Interviewer: A loop methionine stands out at this site on the target, a nucleotidyl transferase domain-containing protein.

The target sequence: MQCLILAGGPGTRMRPMTERLPKSLIPVNGVPFAHYQLDRLAQQGVRKAVFAVGYLGDMIRDFVGDGGRWGLEVAWVDEGKRLRGTAGAIRFAVDEGVMDDEFMVLYGDSYPLIKLPALWEAAKGKSQPTMTVFRNDGRWDRSNVIFRDGQVELYEKGREDEAAIGMRHIDYGLSVVNREVIIEQVAQGEWADLANVFHRLSVKGRLLGYEVYDRFYEIGSPEGLRELEEYLGEC

The starting 71-residue minibinder: SKTEEAKEAYEEFQEKEDELFEEMMEEMNEAVEKGLSSKGLAEEFDKIYDKYEKKFKKAIRKWLKKIKKLL

Backbone model:
Amino acid sequence: MQCLILAGGPGTRMRPMTERLPKSLIPVNGVPFAHYQLDRLAQQGVRKAVFAVGYLGDMIRDFVGDGGRWGLEVAWVDEGKRLRGTAGAIRFAVDEGVMDDEFMVLYGDSYPLIKLPALWEAAKGKSQPTMTVFRNDGRWDRSNVIFRDGQVELYEKGREDEAAIGMRHIDYGLSVVNREVIIEQVAQGEWADLANVFHRLSVKGRLLGYEVYDRFYEIGSPEGLRELEEYLGEC
Amino acid sequence: SKTEEAKEAYEEFQEKEDELFEEMMEEMNEAVEKGLSSKGLAEEFDKIYDKYEKKFKKAIRKWLKKIKKLL
């Protein structure tokens, strides 16, 4: 199992100059988030991780190194200051020659609680990407997925009628993708957003879904960070 | 505890970060007061940004070194 970690975007906003930590280094109970994320991935049987980094990627690399602390093999793709969007970053990693035929994609601010081997077994060997989905029924954030019988029938953010058309799920922030599909959907060097790629695939009936039932944690907000700190303090 | 030590190490980094920001703003204000041309001021700001970016990275590395010893 290989996991690509998307850690190359600017922080959640233009950060003030005094807040220059990338999300992977934001402390959770004083320890960089990447420690917990990599520990979880290793525990779940991930052996190969790839960090897609941008500005301050060298700082993340100084902490993570080769992944030996977690028993992982870690590779690095560095976009520098050039932004390509989330799917553009995936395509860049593919062009750098470090990605397997199939791999997981995880956002750099997400801490997944699901069993990754079960997701991998369900998704591997298929010609279509698999997106994890959680039934939120509009809680915490607006639903953006119509999920039925293992298929993402529609994935679209920003609708005003999501409840009326039966969107009851939200994307979980973890997917399994095919190298070939990324090459097909994203031109070399193109700025592309993964949400738009998955939207197009869903409309064409080419996006599978894997339903999850546990909340994941994310550190994209102060509340999310506090929730993860509480969870990990109980463990 | 290791958790308390990790939190203290981060607090020390935050204090250094605040200090560096105040120093950078002082240098930028001094550059403005020199009455430079628009091109001269932009060049001076670039130099100040580069200087402090290196200092911020050094502070980050010092913090990460402390955390690695705790882990």

Designer: That is target M17. Every structure and binding effect here is computed, and none has been checked by experiment.

Interviewer: The opening round changes the binder: K to Y at position 7, Y to F at 10 and E to D at 17. K7 touches target N29, Y10 touches P27, and E17 grazes T18 and R20.

Designer: The set is predicted to be tolerated, without gain, so the start remains the incumbent, our best so far. D17 hydrogen-bonds to target M17 and T18, and Y7 to N29, but lost packing elsewhere may offset that. Each round builds on the incumbent.

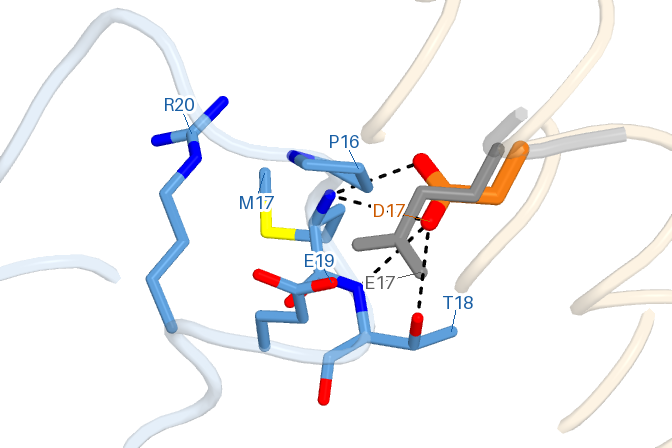
E to D at position 17 near target M17 and T18, with the old side chain gray, the new orange and target residues blue. Throughout, dashed lines are the polar contacts of just the one model drawn; the text goes by what most predictions agree on, which may be fewer bonds.

Interviewer: What about A to R at position 6, beside target G30, and I to V at 60, against L21 and M59?

Designer: That is predicted to be damaging. R6 adds target V31 and V60 keeps both partners, so these contacts don't explain it.

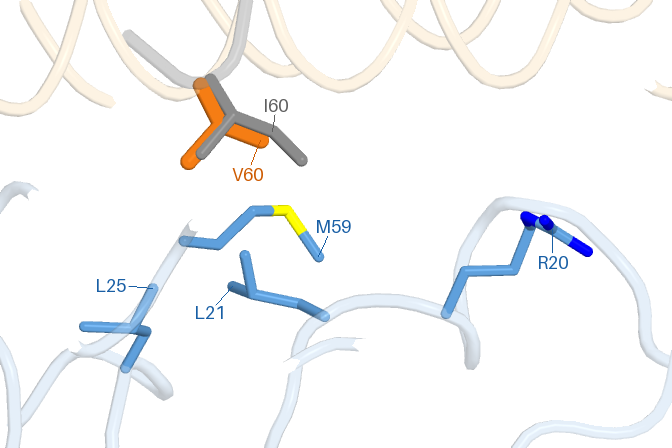
I to V at position 60, near target L21 and M59.

Interviewer: Take Y to F at position 49, E to D at 53 and L to D at 71. Y49 grazes target M17, E53 hydrogen-bonds to Y55, and L71 rests on V31, H35, F63 and R69.

Designer: Together they are predicted to be damaging. F49 grazes target R13, D53 keeps its bond, and D71 trades its packing for a salt bridge to R69. Charge probably substitutes poorly for that nonpolar contact.

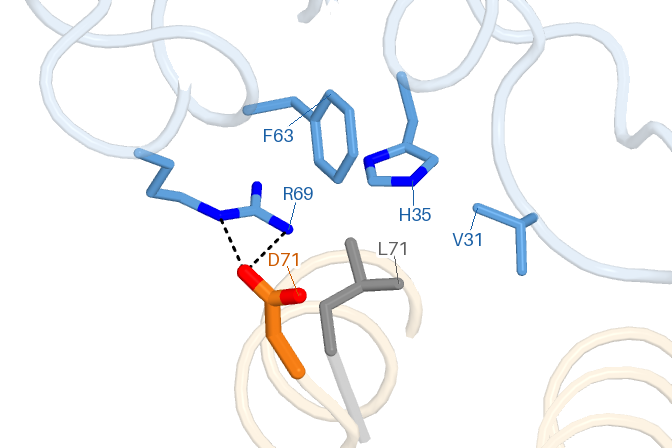
L to D at position 71, near target V31, H35, F63 and R69.

Interviewer: And E to I at position 17, Y to L at 49 and K to L at 57? Only K57 is well engaged, pairing with target D58 and touching M59.

Designer: This round is predicted to be damaging. I17 reaches target M17, and L49 reaches R13 and M14. L57 keeps M59 but cannot pair with D58, a plausible cost alongside lost packing from the binder's first helix.

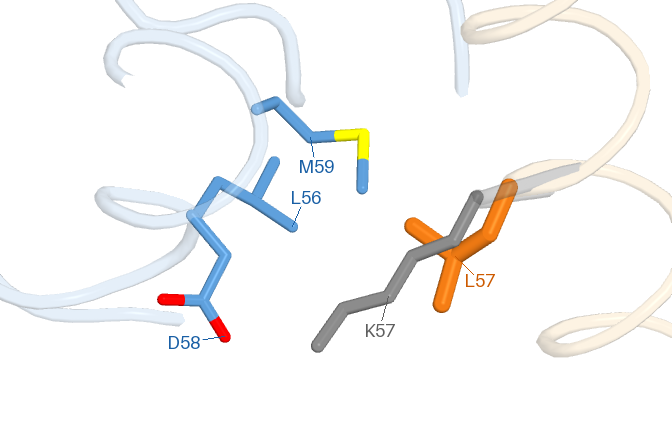
K to L at position 57, near target D58 and M59.

Interviewer: Consider I to Q at position 67, against target P32, and L to Y at 71, on the patch around V31.

Designer: The pair is predicted to be severely damaging. No reliable bound arrangement emerges, so I can only suspect that this end needs aliphatic side chains.

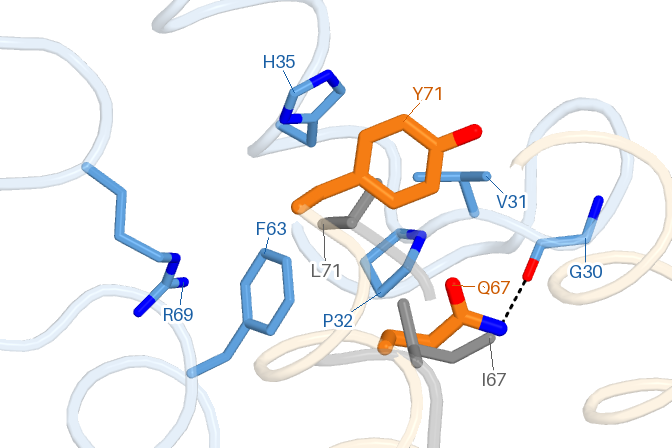
I to Q at position 67 and L to Y at 71, near target V31 and P32.

Interviewer: Next, Y to I at position 10, E to N at 17 and R to M at 61. Y10 touches target P27, E17 grazes T18, and R61 pairs with D58 and D62.

Designer: They are predicted to be tolerated, leaving the incumbent in place. I10 adds target G30, N17 meets M17 and T18, and M61 touches only M59. A new salt bridge from binder K68 to target D62 may compensate.

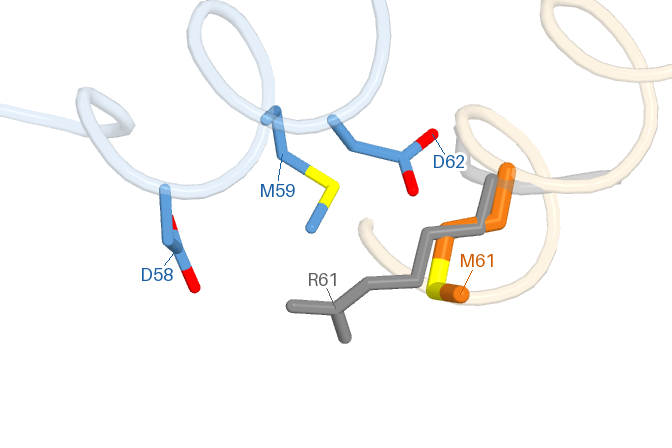
R to M at position 61, near target D58, M59 and D62.

Interviewer: What of I to W at position 60 and W to F at 63? I60 touches target L21 and M59, while W63 spans L21, L25, P27 and P32.

Designer: The combination is predicted to be damaging. W60 adds target L25, but the phenylalanine retains only P32. Lost coverage or crowding at 60 could be responsible.

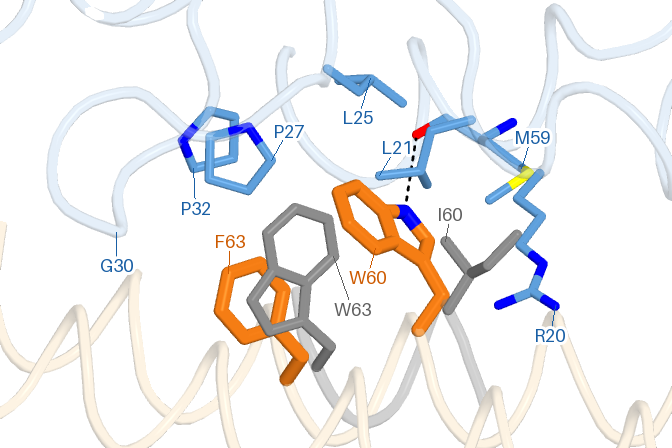
I to W at position 60 and W to F at 63, near target L21, L25 and P32.

Interviewer: Now F to A at position 21, R to H at 61 and I to V at 67. The originals contact target M17, the D58 and D62 pair, and P32, respectively.

Designer: These are predicted to be tolerated, but aren't kept. A21 loses steady contact, H61 hydrogen-bonds to target D62, and V67 touches V31 and P32. The aromatic ring at 21 seems dispensable.

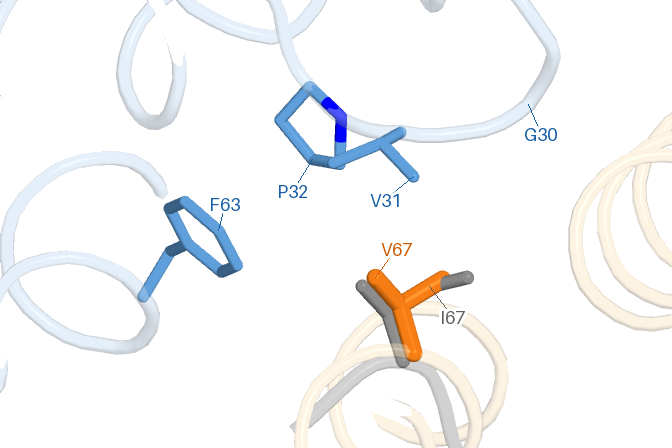
I to V at position 67, near target V31 and P32.

Interviewer: How about K to L at position 7, Y to I at 49 and K to L at 57? K7 touches target N29, Y49 grazes M17, and K57 pairs with D58.

Designer: That is predicted to be damaging. L7 keeps target N29 and I49 reaches M14, but D58 loses its salt bridges to binder positions 57 and 61. Leaving that acid unpaired may be costly.

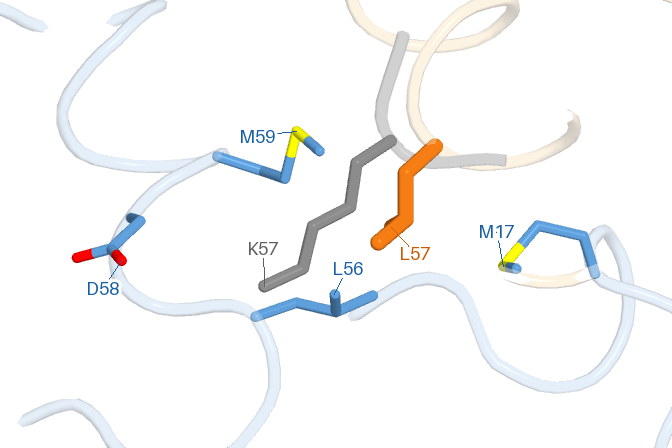
K to L at position 57, near target L56, D58 and M59.

Interviewer: And A to T at position 6 with Y to M at 10, which touch target G30 and P27, respectively?

Designer: The pair is predicted to be tolerated, and the incumbent stays. T6 hydrogen-bonds to the target's N29 backbone, and M10 covers P27 and G30. This edge appears accommodating.

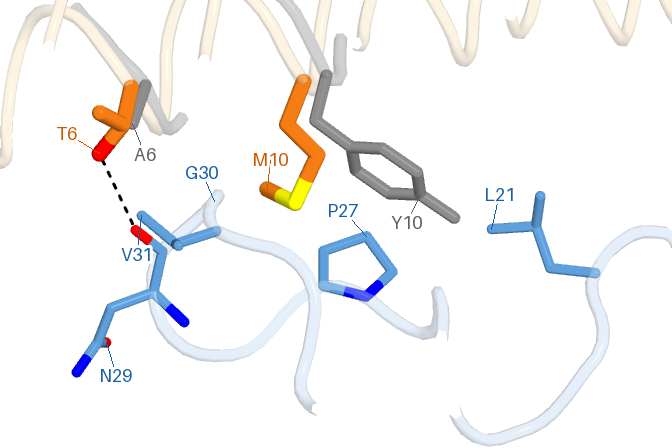
A to T at position 6 and Y to M at 10, near target P27, N29 and G30.

Interviewer: Then E to F at position 17, I to M at 60 and R to N at 61. E17 grazes target R20, I60 touches L21 and M59, and R61 pairs with D58 and D62.

Designer: The set is predicted to be tolerated, without displacing the incumbent. F17 meets target M17 and R20, M60 preserves the packing, and N61 touches M59. Arginine again looks optional.

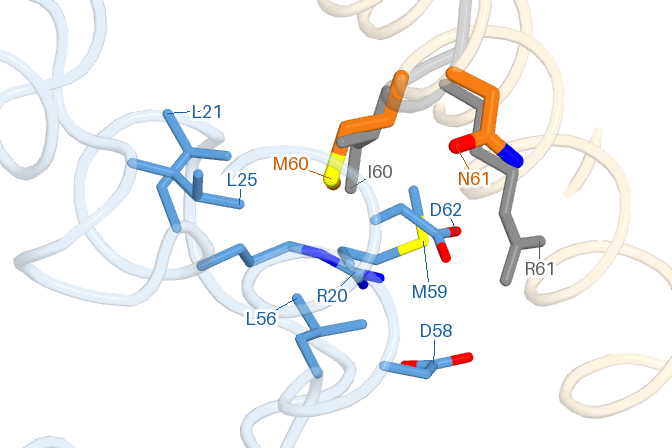
I to M at position 60 and R to N at 61, near target L21 and M59.

Interviewer: Take Y to I at position 10, F to E at 21 and Y to Q at 49. Y10 touches target P27, F21 lies against M17, and Y49 grazes it.

Designer: This is predicted to be advantageous, and all three enter the incumbent. E21 hydrogen-bonds to the target's M17 backbone, and Q49 to R20 and the R13 backbone, while I10 adds G30. Satisfying the loop's polar groups may help, though no substitution is isolated.

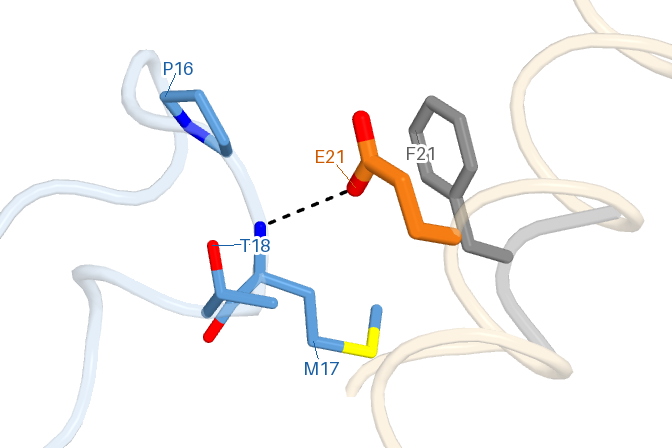
F to E at position 21, near target P16 and M17.

Interviewer: What about A to H at position 6 and E to I at 17? A6 now grazes target N29 through V31, and E17 touches T18.

Designer: They are predicted to be damaging. H6 meets target V31 and I17 meets M17, while binder E21 loses its backbone bond. Rearranged packing around the methionine may be the cause.

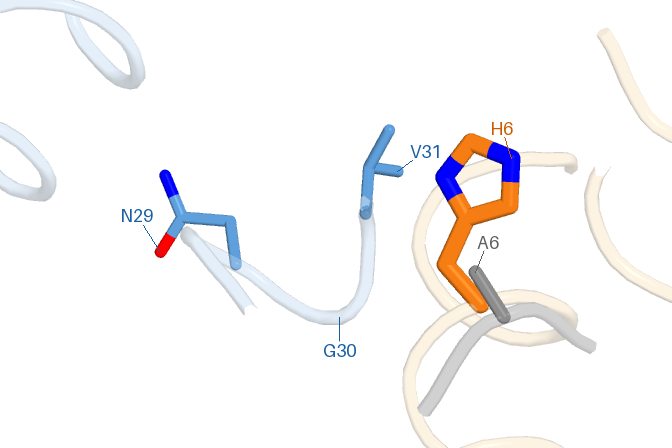
A to H at position 6, near target N29, G30 and V31.

Interviewer: Consider Q to L at position 49 and L to F at 64. Q49 bonds to target R13 and R20, and L64 touches target L25 and F63.

Designer: The pair is predicted to be advantageous, and both carry forward. L49 lies against target R13 and M14, F64 adds P32, M59 and D62, and binder E53 pairs with target R20. The larger ring plausibly fills the surface better. L49 also appears in a damaging round, so its share is uncertain.

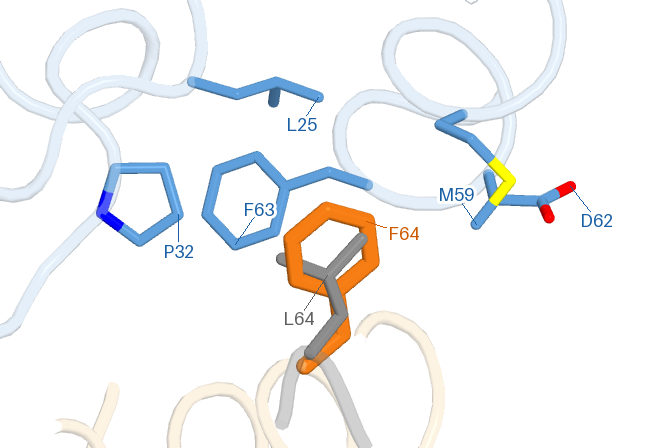
L to F at position 64, near target L25, P32, M59 and F63.

Interviewer: And D to W at position 46, F to E at 56 and K to M at 68? D46 pairs with target R13, F56 covers M17, R20 and L21, and K68 bonds to the D62 backbone.

Designer: That is predicted to be severely damaging. W46 touches target R13 without a salt bridge, E56 pairs with R20 but leaves L21, and M68 touches F63 and R69 without the backbone bond. Any of those losses could matter.

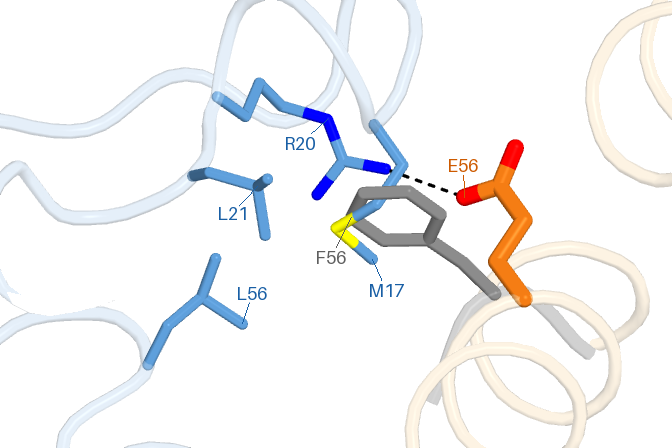
F to E at position 56, near target M17, R20 and L21.

Interviewer: Which design comes out best?

Designer: The incumbent with I10, E21, L49 and F64. Together these are predicted to be strongly advantageous over the start, with a confidently modeled interface.

Its sequence: SKTEEAKEAIEEFQEKEDELEEEMMEEMNEAVEKGLSSKGLAEEFDKILDKYEKKFKKAIRKWFKKIKKLL

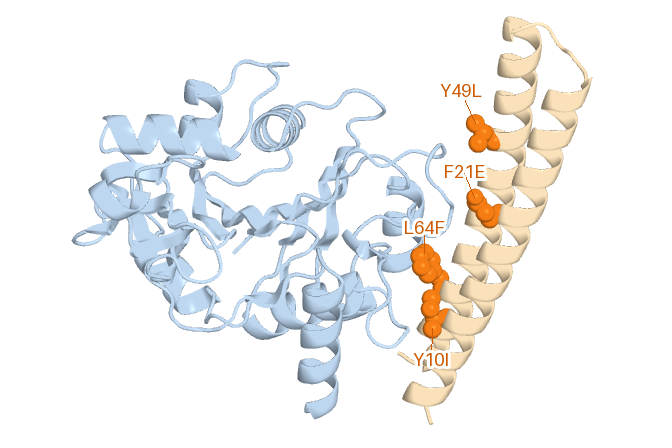
The final complex, with the target pale blue, the binder pale orange and side chains differing from the start as orange spheres.

Interviewer: What does this target want from a binder?

Designer: The predictions favor a nonpolar face on the binder's second helix: aromatics at 56, 63 and 64, and aliphatic side chains at 60, 67 and 71. These cover target L21, L25, V31, P32, M59 and F63. Around them, they favor complementary charges, with binder D46 and D50 facing target R13, E53 facing R20, and K57 facing D58. Binder E21 bonds to the target's M17 backbone, and L49 rests against R13 and M14. Binder positions 10 and 61 are more permissive.

Because the substitutions come in groups, individual warnings are inferences. Still, the predictions argue against acids at 56 or 71, leucine at 57, isoleucine at 17, large side chains at 6, a smaller ring at 63 and a polar residue at 67.